Nanobody variants against a four-helix bundle copper-binding protein

The target was a four-helix bundle copper-binding protein from Pseudomonadota. Its site was a largely nonpolar helical surface, which the binder, a nanobody, met with both its CDR loops and its framework. All structures and outcomes here were predicted by a model, not measured, and real binding may differ.

Target sequence: MPHEAKCPCKSNHEKENDMNRREMLMGVAAAAATITTGRAFAESHEHMDHTHMAHDHVSNPNQKLIDAAADCVSKAQLCLSHCIVSMGKGETDLAACANSASQVEATCATLQKLAALNSKRLAAYAKVAMDICKDCEEECKKTEKHPECKACMEACAACYKECKKLVG

Starting nanobody: QLQLVESGGGLVQPGGSLRLSCEASGFTSSNSLEGWYRQAPGKQRELVAYIFSGGNIYYADSVKGRFTISRDNAKNTVYLQMNSLRPEDTAIYYCAKLIFYSGAGGEMYWGKGTPVTVSS

Predicted starting complex, target first:
Amino acid sequence: MPHEAKCPCKSNHEKENDMNRREMLMGVAAAAATITTGRAFAESHEHMDHTHMAHDHVSNPNQKLIDAAADCVSKAQLCLSHCIVSMGKGETDLAACANSASQVEATCATLQKLAALNSKRLAAYAKVAMDICKDCEEECKKTEKHPECKACMEACAACYKECKKLVG
Amino acid sequence: QLQLVESGGGLVQPGGSLRLSCEASGFTSSNSLEGWYRQAPGKQRELVAYIFSGGNIYYADSVKGRFTISRDNAKNTVYLQMNSLRPEDTAIYYCAKLIFYSGAGGEMYWGKGTPVTVSS
Repeated sequence: MPHEAKCPCKSNHEKENDMNRREMLMGVAAAAATITTGRAFAESHEHMDHTHMAHDHVSNPNQKLIDAAADCVSKAQLCLSHCIVSMGKGETDLAACANSASQVEATCATLQKLAALNSKRLAAYAKVAMDICKDCEEECKKTEKHPECKACMEACAACYKECKKLVG
Repeated sequence: QLQLVESGGGLVQPGGSLRLSCEASGFTSSNSLEGWYRQAPGKQRELVAYIFSGGNIYYADSVKGRFTISRDNAKNTVYLQMNSLRPEDTAIYYCAKLIFYSGAGGEMYWGKGTPVTVSS
């Protein structure tokens, strides 16, 4: 008897191309353009029987790292935007946080892709990425009174931990 | 000498357009972010538009859809095209460049500003 597993919902979590040229991350506080992380974001029911396994939800062995890297990208973008807004208002000492956030954004975007592909180079890349995440965590801690910097600090710490699990 | 020189400001009627230019000189590498700020009389300086690493662009909500930032790397020049100008856009407009240093840290460089007045 065929089992009818209802696919998990196509949640409202997925707007991958949200980062088009005209749409900056600073869509101000109302921009909830981020993808809900974790594939359990859909509102649909699921119950999985594998009777029709054309493209079942195969767990990626790196899913936790993928999610942590994606969160790092998101929080680093918000942190960087906050830093440049604040520096225009005369806030001093945010340039170092901005520098670190810029590096994490680039590094974690690549880390996310390599992890999703389970690249044979993932572990070597993660070794560098974890150091960049640690540097950013330490830098954002100095400015953690700013909520955007604190969120970036926490995302960097989480990504560091997932990288460390991978590289041993 | 590191310099940012703005031009293109002036007096314009509501609904009009201006194009600001910011020419950078003396910067040897472009590990940097570039943008425009403005300061109206009696107000704090506010970010108007910025080009981030990777080409992402920010616009303040008050100018979104009316202003366009662009860059000509061959001329080391950043532009701000301002359309549908309103009296509340009256301000001194500053070009800014955030240079990131090797390792960590950075420095914000400012132009001298170019005044824009939008008045009937």

The site ran from target L80 to S102; numbering is sequential along each chain and follows no antibody scheme. Each mutant carried changes to the nanobody and was compared with the parent, the best design up to that point.

1. Y101F removed the hydroxyl from a CDR3 tyrosine whose backbone hydrogen-bonded to target N99. The mutant ranked about level with the parent and was not kept. The pose shifted but the bond persisted, consistent with a contact that needed no hydroxyl.

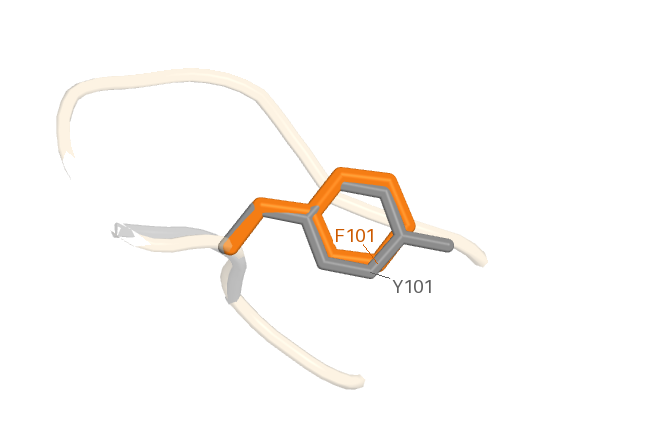
Y101F, with the old side chain gray and the new one orange; target residues, otherwise blue, were too distant to draw. Here and below, any dashes link polar atoms that lie close in one sampled model; the description keeps to bonds found in a majority of the models.

2. F100L replaced a CDR3 ring that lay against target A98, N99 and S102. The predicted effect was strongly negative. In an altered pose, leucine reached only N99, suggesting that this stretch of helix suited a broad, flat side chain.

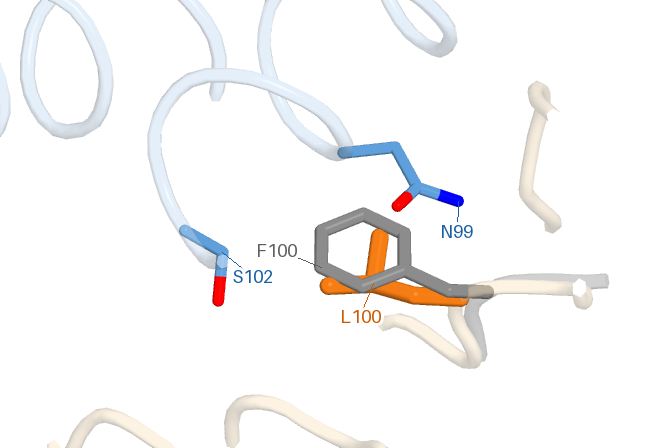
F100L beside target N99 and S102.

3. L98M lengthened a CDR3 side chain in contact with target M87. This mutant ranked lower. Methionine kept M87 and added target A95, but the pose moved; the flexible chain may have fitted less snugly than branched leucine.

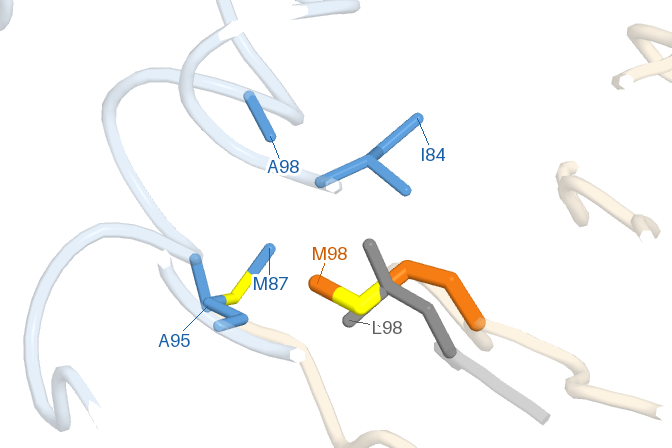
L98M with target I84, M87, A95 and A98.

4. G105L added a side chain to a CDR3 glycine whose backbone hydrogen-bonded to target N99. It was far inferior by the score. No reliable pose emerged, so new contacts could not be assigned, but the loop may have needed glycine's small size or backbone freedom.

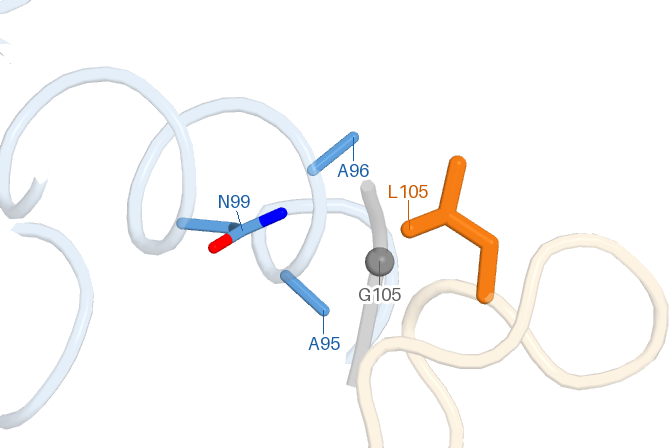
G105L near target A95, A96 and N99.

5. F52L exchanged a CDR2 ring resting on target L80 for a smaller aliphatic group. The mutant ranked higher and became the parent. Leucine still touched L80, while binder L33 moved from target L80 to I84 and binder Y58 reached target S81. The reduced bulk probably let neighboring side chains settle against the helix.

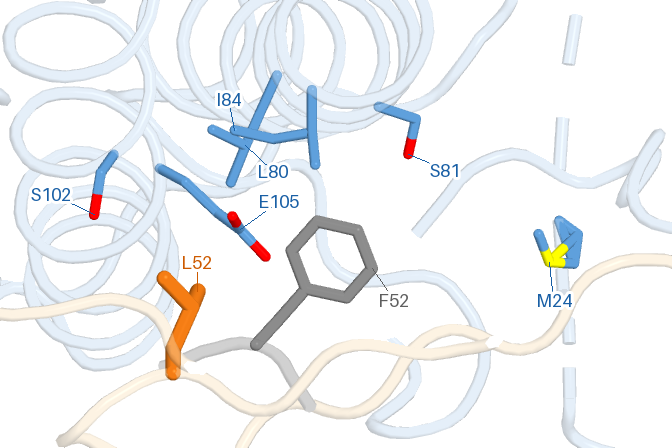
F52L among target M24, L80, S81, I84, S102 and E105.

6. L33M altered the CDR1 residue now touching target I84. The predicted effect was neutral, and leucine was retained. Methionine also met I84, although binder Y58 left target S81. Either nonpolar side chain appeared adequate here.

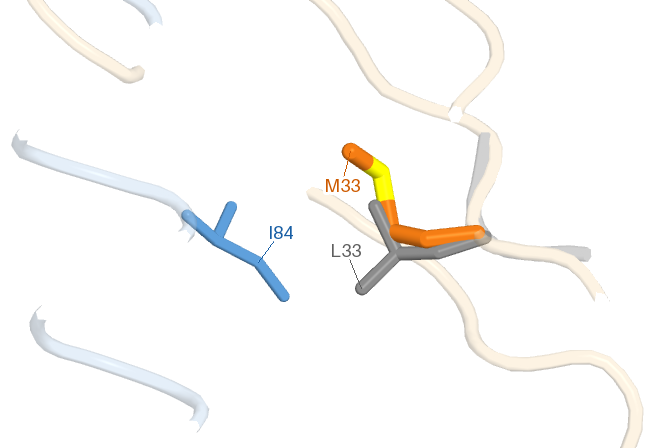
L33M next to target I84.

7. A104G removed a methyl group from a CDR3 residue that only grazed target A96, N99 and E139. The predicted effect was positive, and the change was carried forward. Glycine merely brushed N99, so the contacts did not explain the gain. A more pliable backbone may have eased the loop into place.

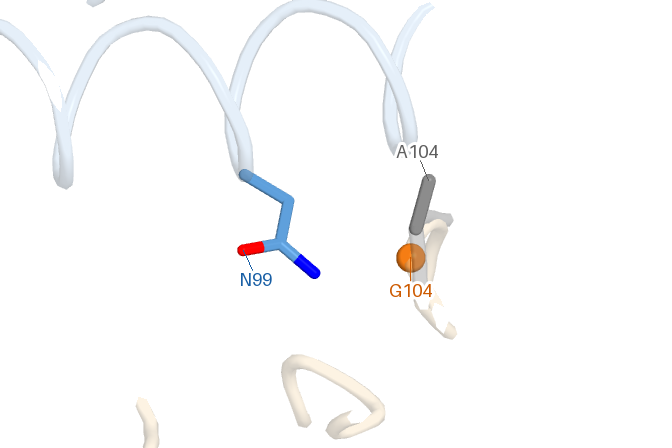
A104G with target N99.

8. I57Y+G106M changed a CDR2 residue with no stable target contact and a CDR3 glycine that skimmed target A95. The pair ranked far lower. Y57 found no steady partner, whereas M106 met target M87 and A95. The pose shifted, separating binder Q44 from target K89 and binder Y58 from target S81, and breaking the hydrogen bond from binder R45 to the target G88 backbone. Bulk at 106 may have displaced the framework, but neither change was tested alone.

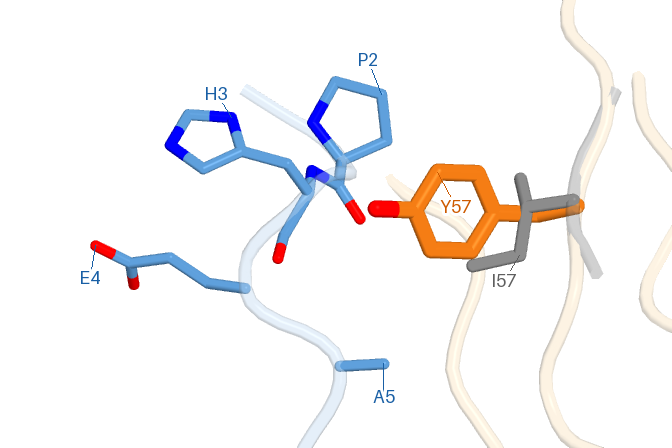
I57Y with target P2, H3, E4 and A5.

9. Y101F was made in the current parent, where the tyrosine backbone still bonded to target N99. By the score the two were comparable, so the parent stayed. The bond survived, though binder Q44 lost touch with target K89. The hydroxyl again seemed dispensable.

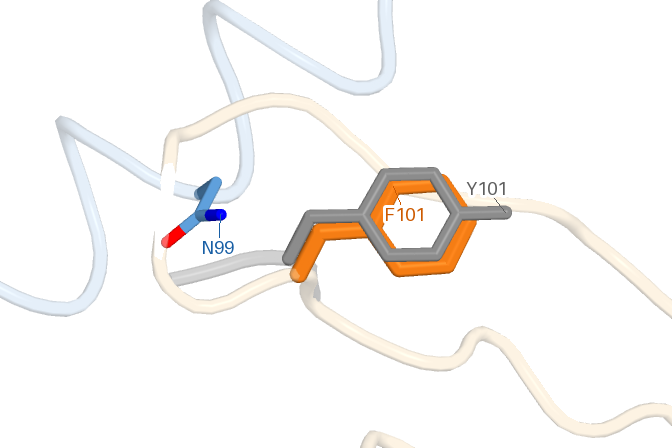
Y101F alongside target N99.

10. S32Y+Y101F enlarged a CDR1 serine that had no consistent target contact and removed the hydroxyl from the tyrosine whose backbone bonded to target N99. Superior by the score, this mutant became the parent. Y32 lay against target L80 and S102, and F101 kept the backbone bond. In the shifted pose, binder Y50 no longer touched target L80, nor binder Y58 target S81. Since Y101F alone had been neutral, the new ring at 32 probably supplied the gain by covering more of the site, although S32Y was not tested separately.

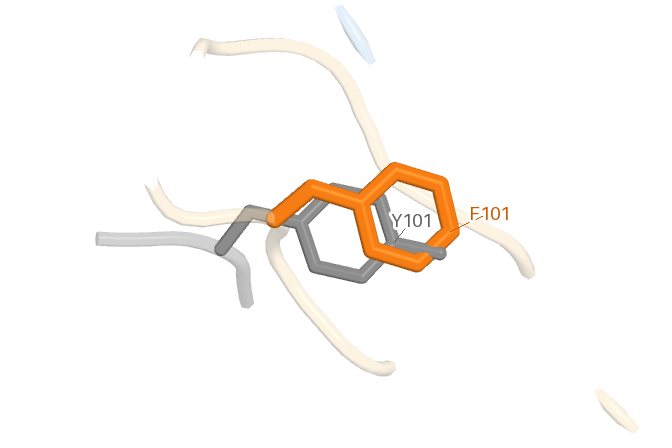
The Y101F change of this pair, with no target residue near enough to draw.

11. G105P put proline in place of the CDR3 glycine bonded through its backbone to target N99. The mutant ranked far below the parent. P105 touched target A96, and the backbone bonds to N99 from binder 101 and 105 gave way to one from G104. Binder F100 gained contact with target S102, but binder R45 lost its bond to target G88. Proline is rigid and lacks an amide hydrogen; as leucine had also fared poorly, the position likely required glycine itself.

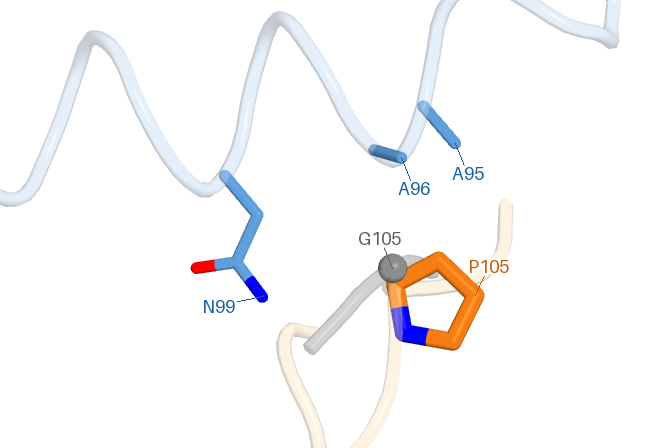
G105P beside target A95, A96 and N99.

12. F100I substituted a beta-branched side chain for the CDR3 ring covering target A98 and N99. A large negative effect was predicted. The nanobody could not be placed with confidence. Together with F100L, this suggested that a nonpolar side chain was insufficient without the size or flatness of the ring.

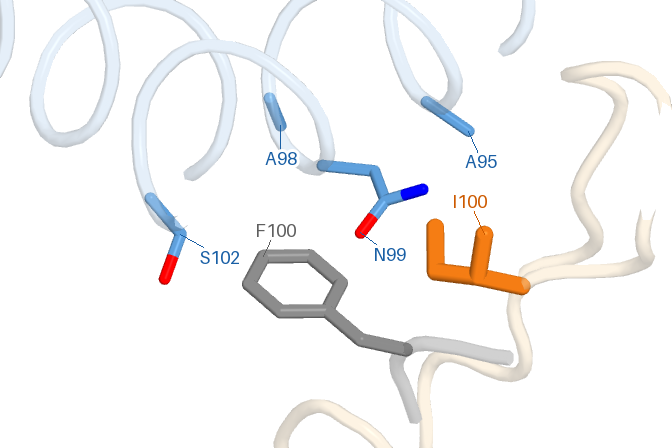
F100I with target A95, A98, N99 and S102.

13. L98V shortened the CDR3 residue adjoining target M87. By the score it was much inferior. Valine still reached M87, but the pose changed, and binder Y32, Q44 and R45 lost their respective contacts with target S102, K89 and G88. With methionine also ranking lower, leucine's particular length and shape seemed to help seat the whole nanobody.

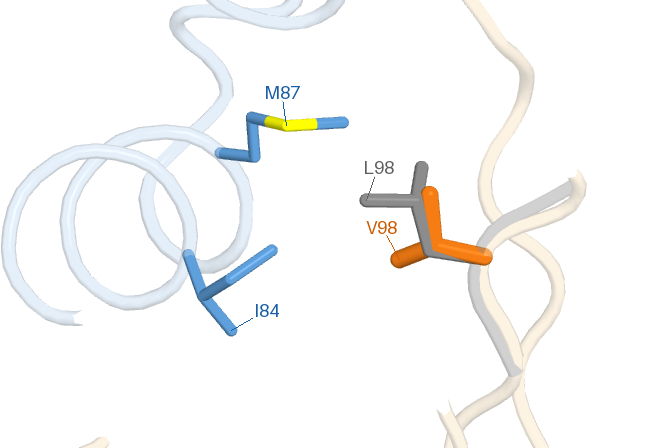
L98V near target I84 and M87.

14. N56Y+F101S enlarged a CDR2 residue lacking a lasting target contact and removed the ring from a CDR3 residue whose backbone bonded to target N99. The combination ranked lower. Y56 gained no stable contact and S101 preserved the bond, although the pose moved. These contacts did not explain the decline or show which change caused it.

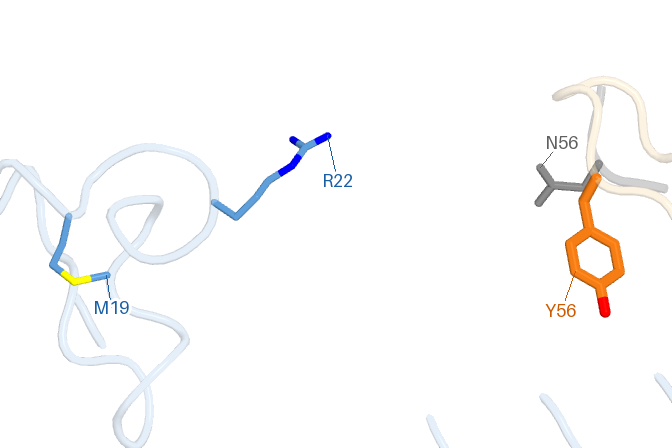
N56Y with target M19 and R22.

15. Y50W widened a CDR2 aromatic side chain lying on target I84. The predicted effect was negative. Tryptophan held I84 in a shifted pose, where target S102 touched binder F100 instead of Y32. The larger ring may have nudged the nanobody into a less favorable position.

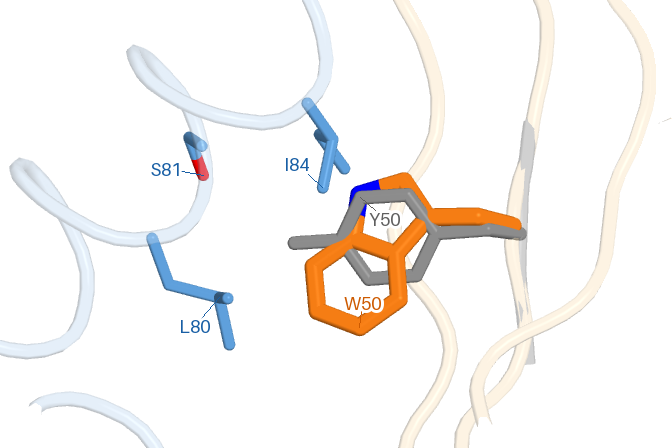
Y50W beside target L80, S81 and I84.

The best design was mutant 10, which carried S32Y+F52L+Y101F+A104G relative to the start. It ranked far higher than the starting nanobody, and its interface was predicted with confidence.

Final nanobody: QLQLVESGGGLVQPGGSLRLSCEASGFTSSNYLEGWYRQAPGKQRELVAYILSGGNIYYADSVKGRFTISRDNAKNTVYLQMNSLRPEDTAIYYCAKLIFFSGGGGEMYWGKGTPVTVSS

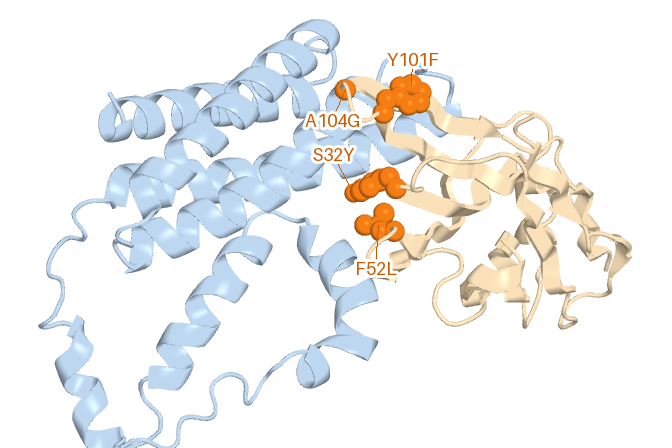
The final complex, with the target pale blue, the binder pale orange and the side chains that differ from the start as orange spheres.

Overall, the predictions favored closely fitted nonpolar side chains supported by backbone hydrogen bonds. In CDR3, this meant leucine at 98 against target M87, phenylalanine at 100 over target A98 and N99, and glycines at 104 and 105. The backbones of binder 101 and 105 bonded to N99, with either tyrosine or phenylalanine acceptable at 101. Around target L80 and I84, the preferred binder residues were leucine at 52, tyrosine at 50, leucine or methionine at 33, and probably tyrosine at 32.

Binder M108 and framework residues Y37, Q44, R45, L47 and W110 completed the modelled interface along target I84 to K89, but were never varied. The predictions disfavored aliphatic replacements at 100, leucine or proline at 105, a longer or shorter side chain at 98, and tryptophan at 50. They also argued against adding a local contact at the cost of the framework's hydrogen bond to target G88.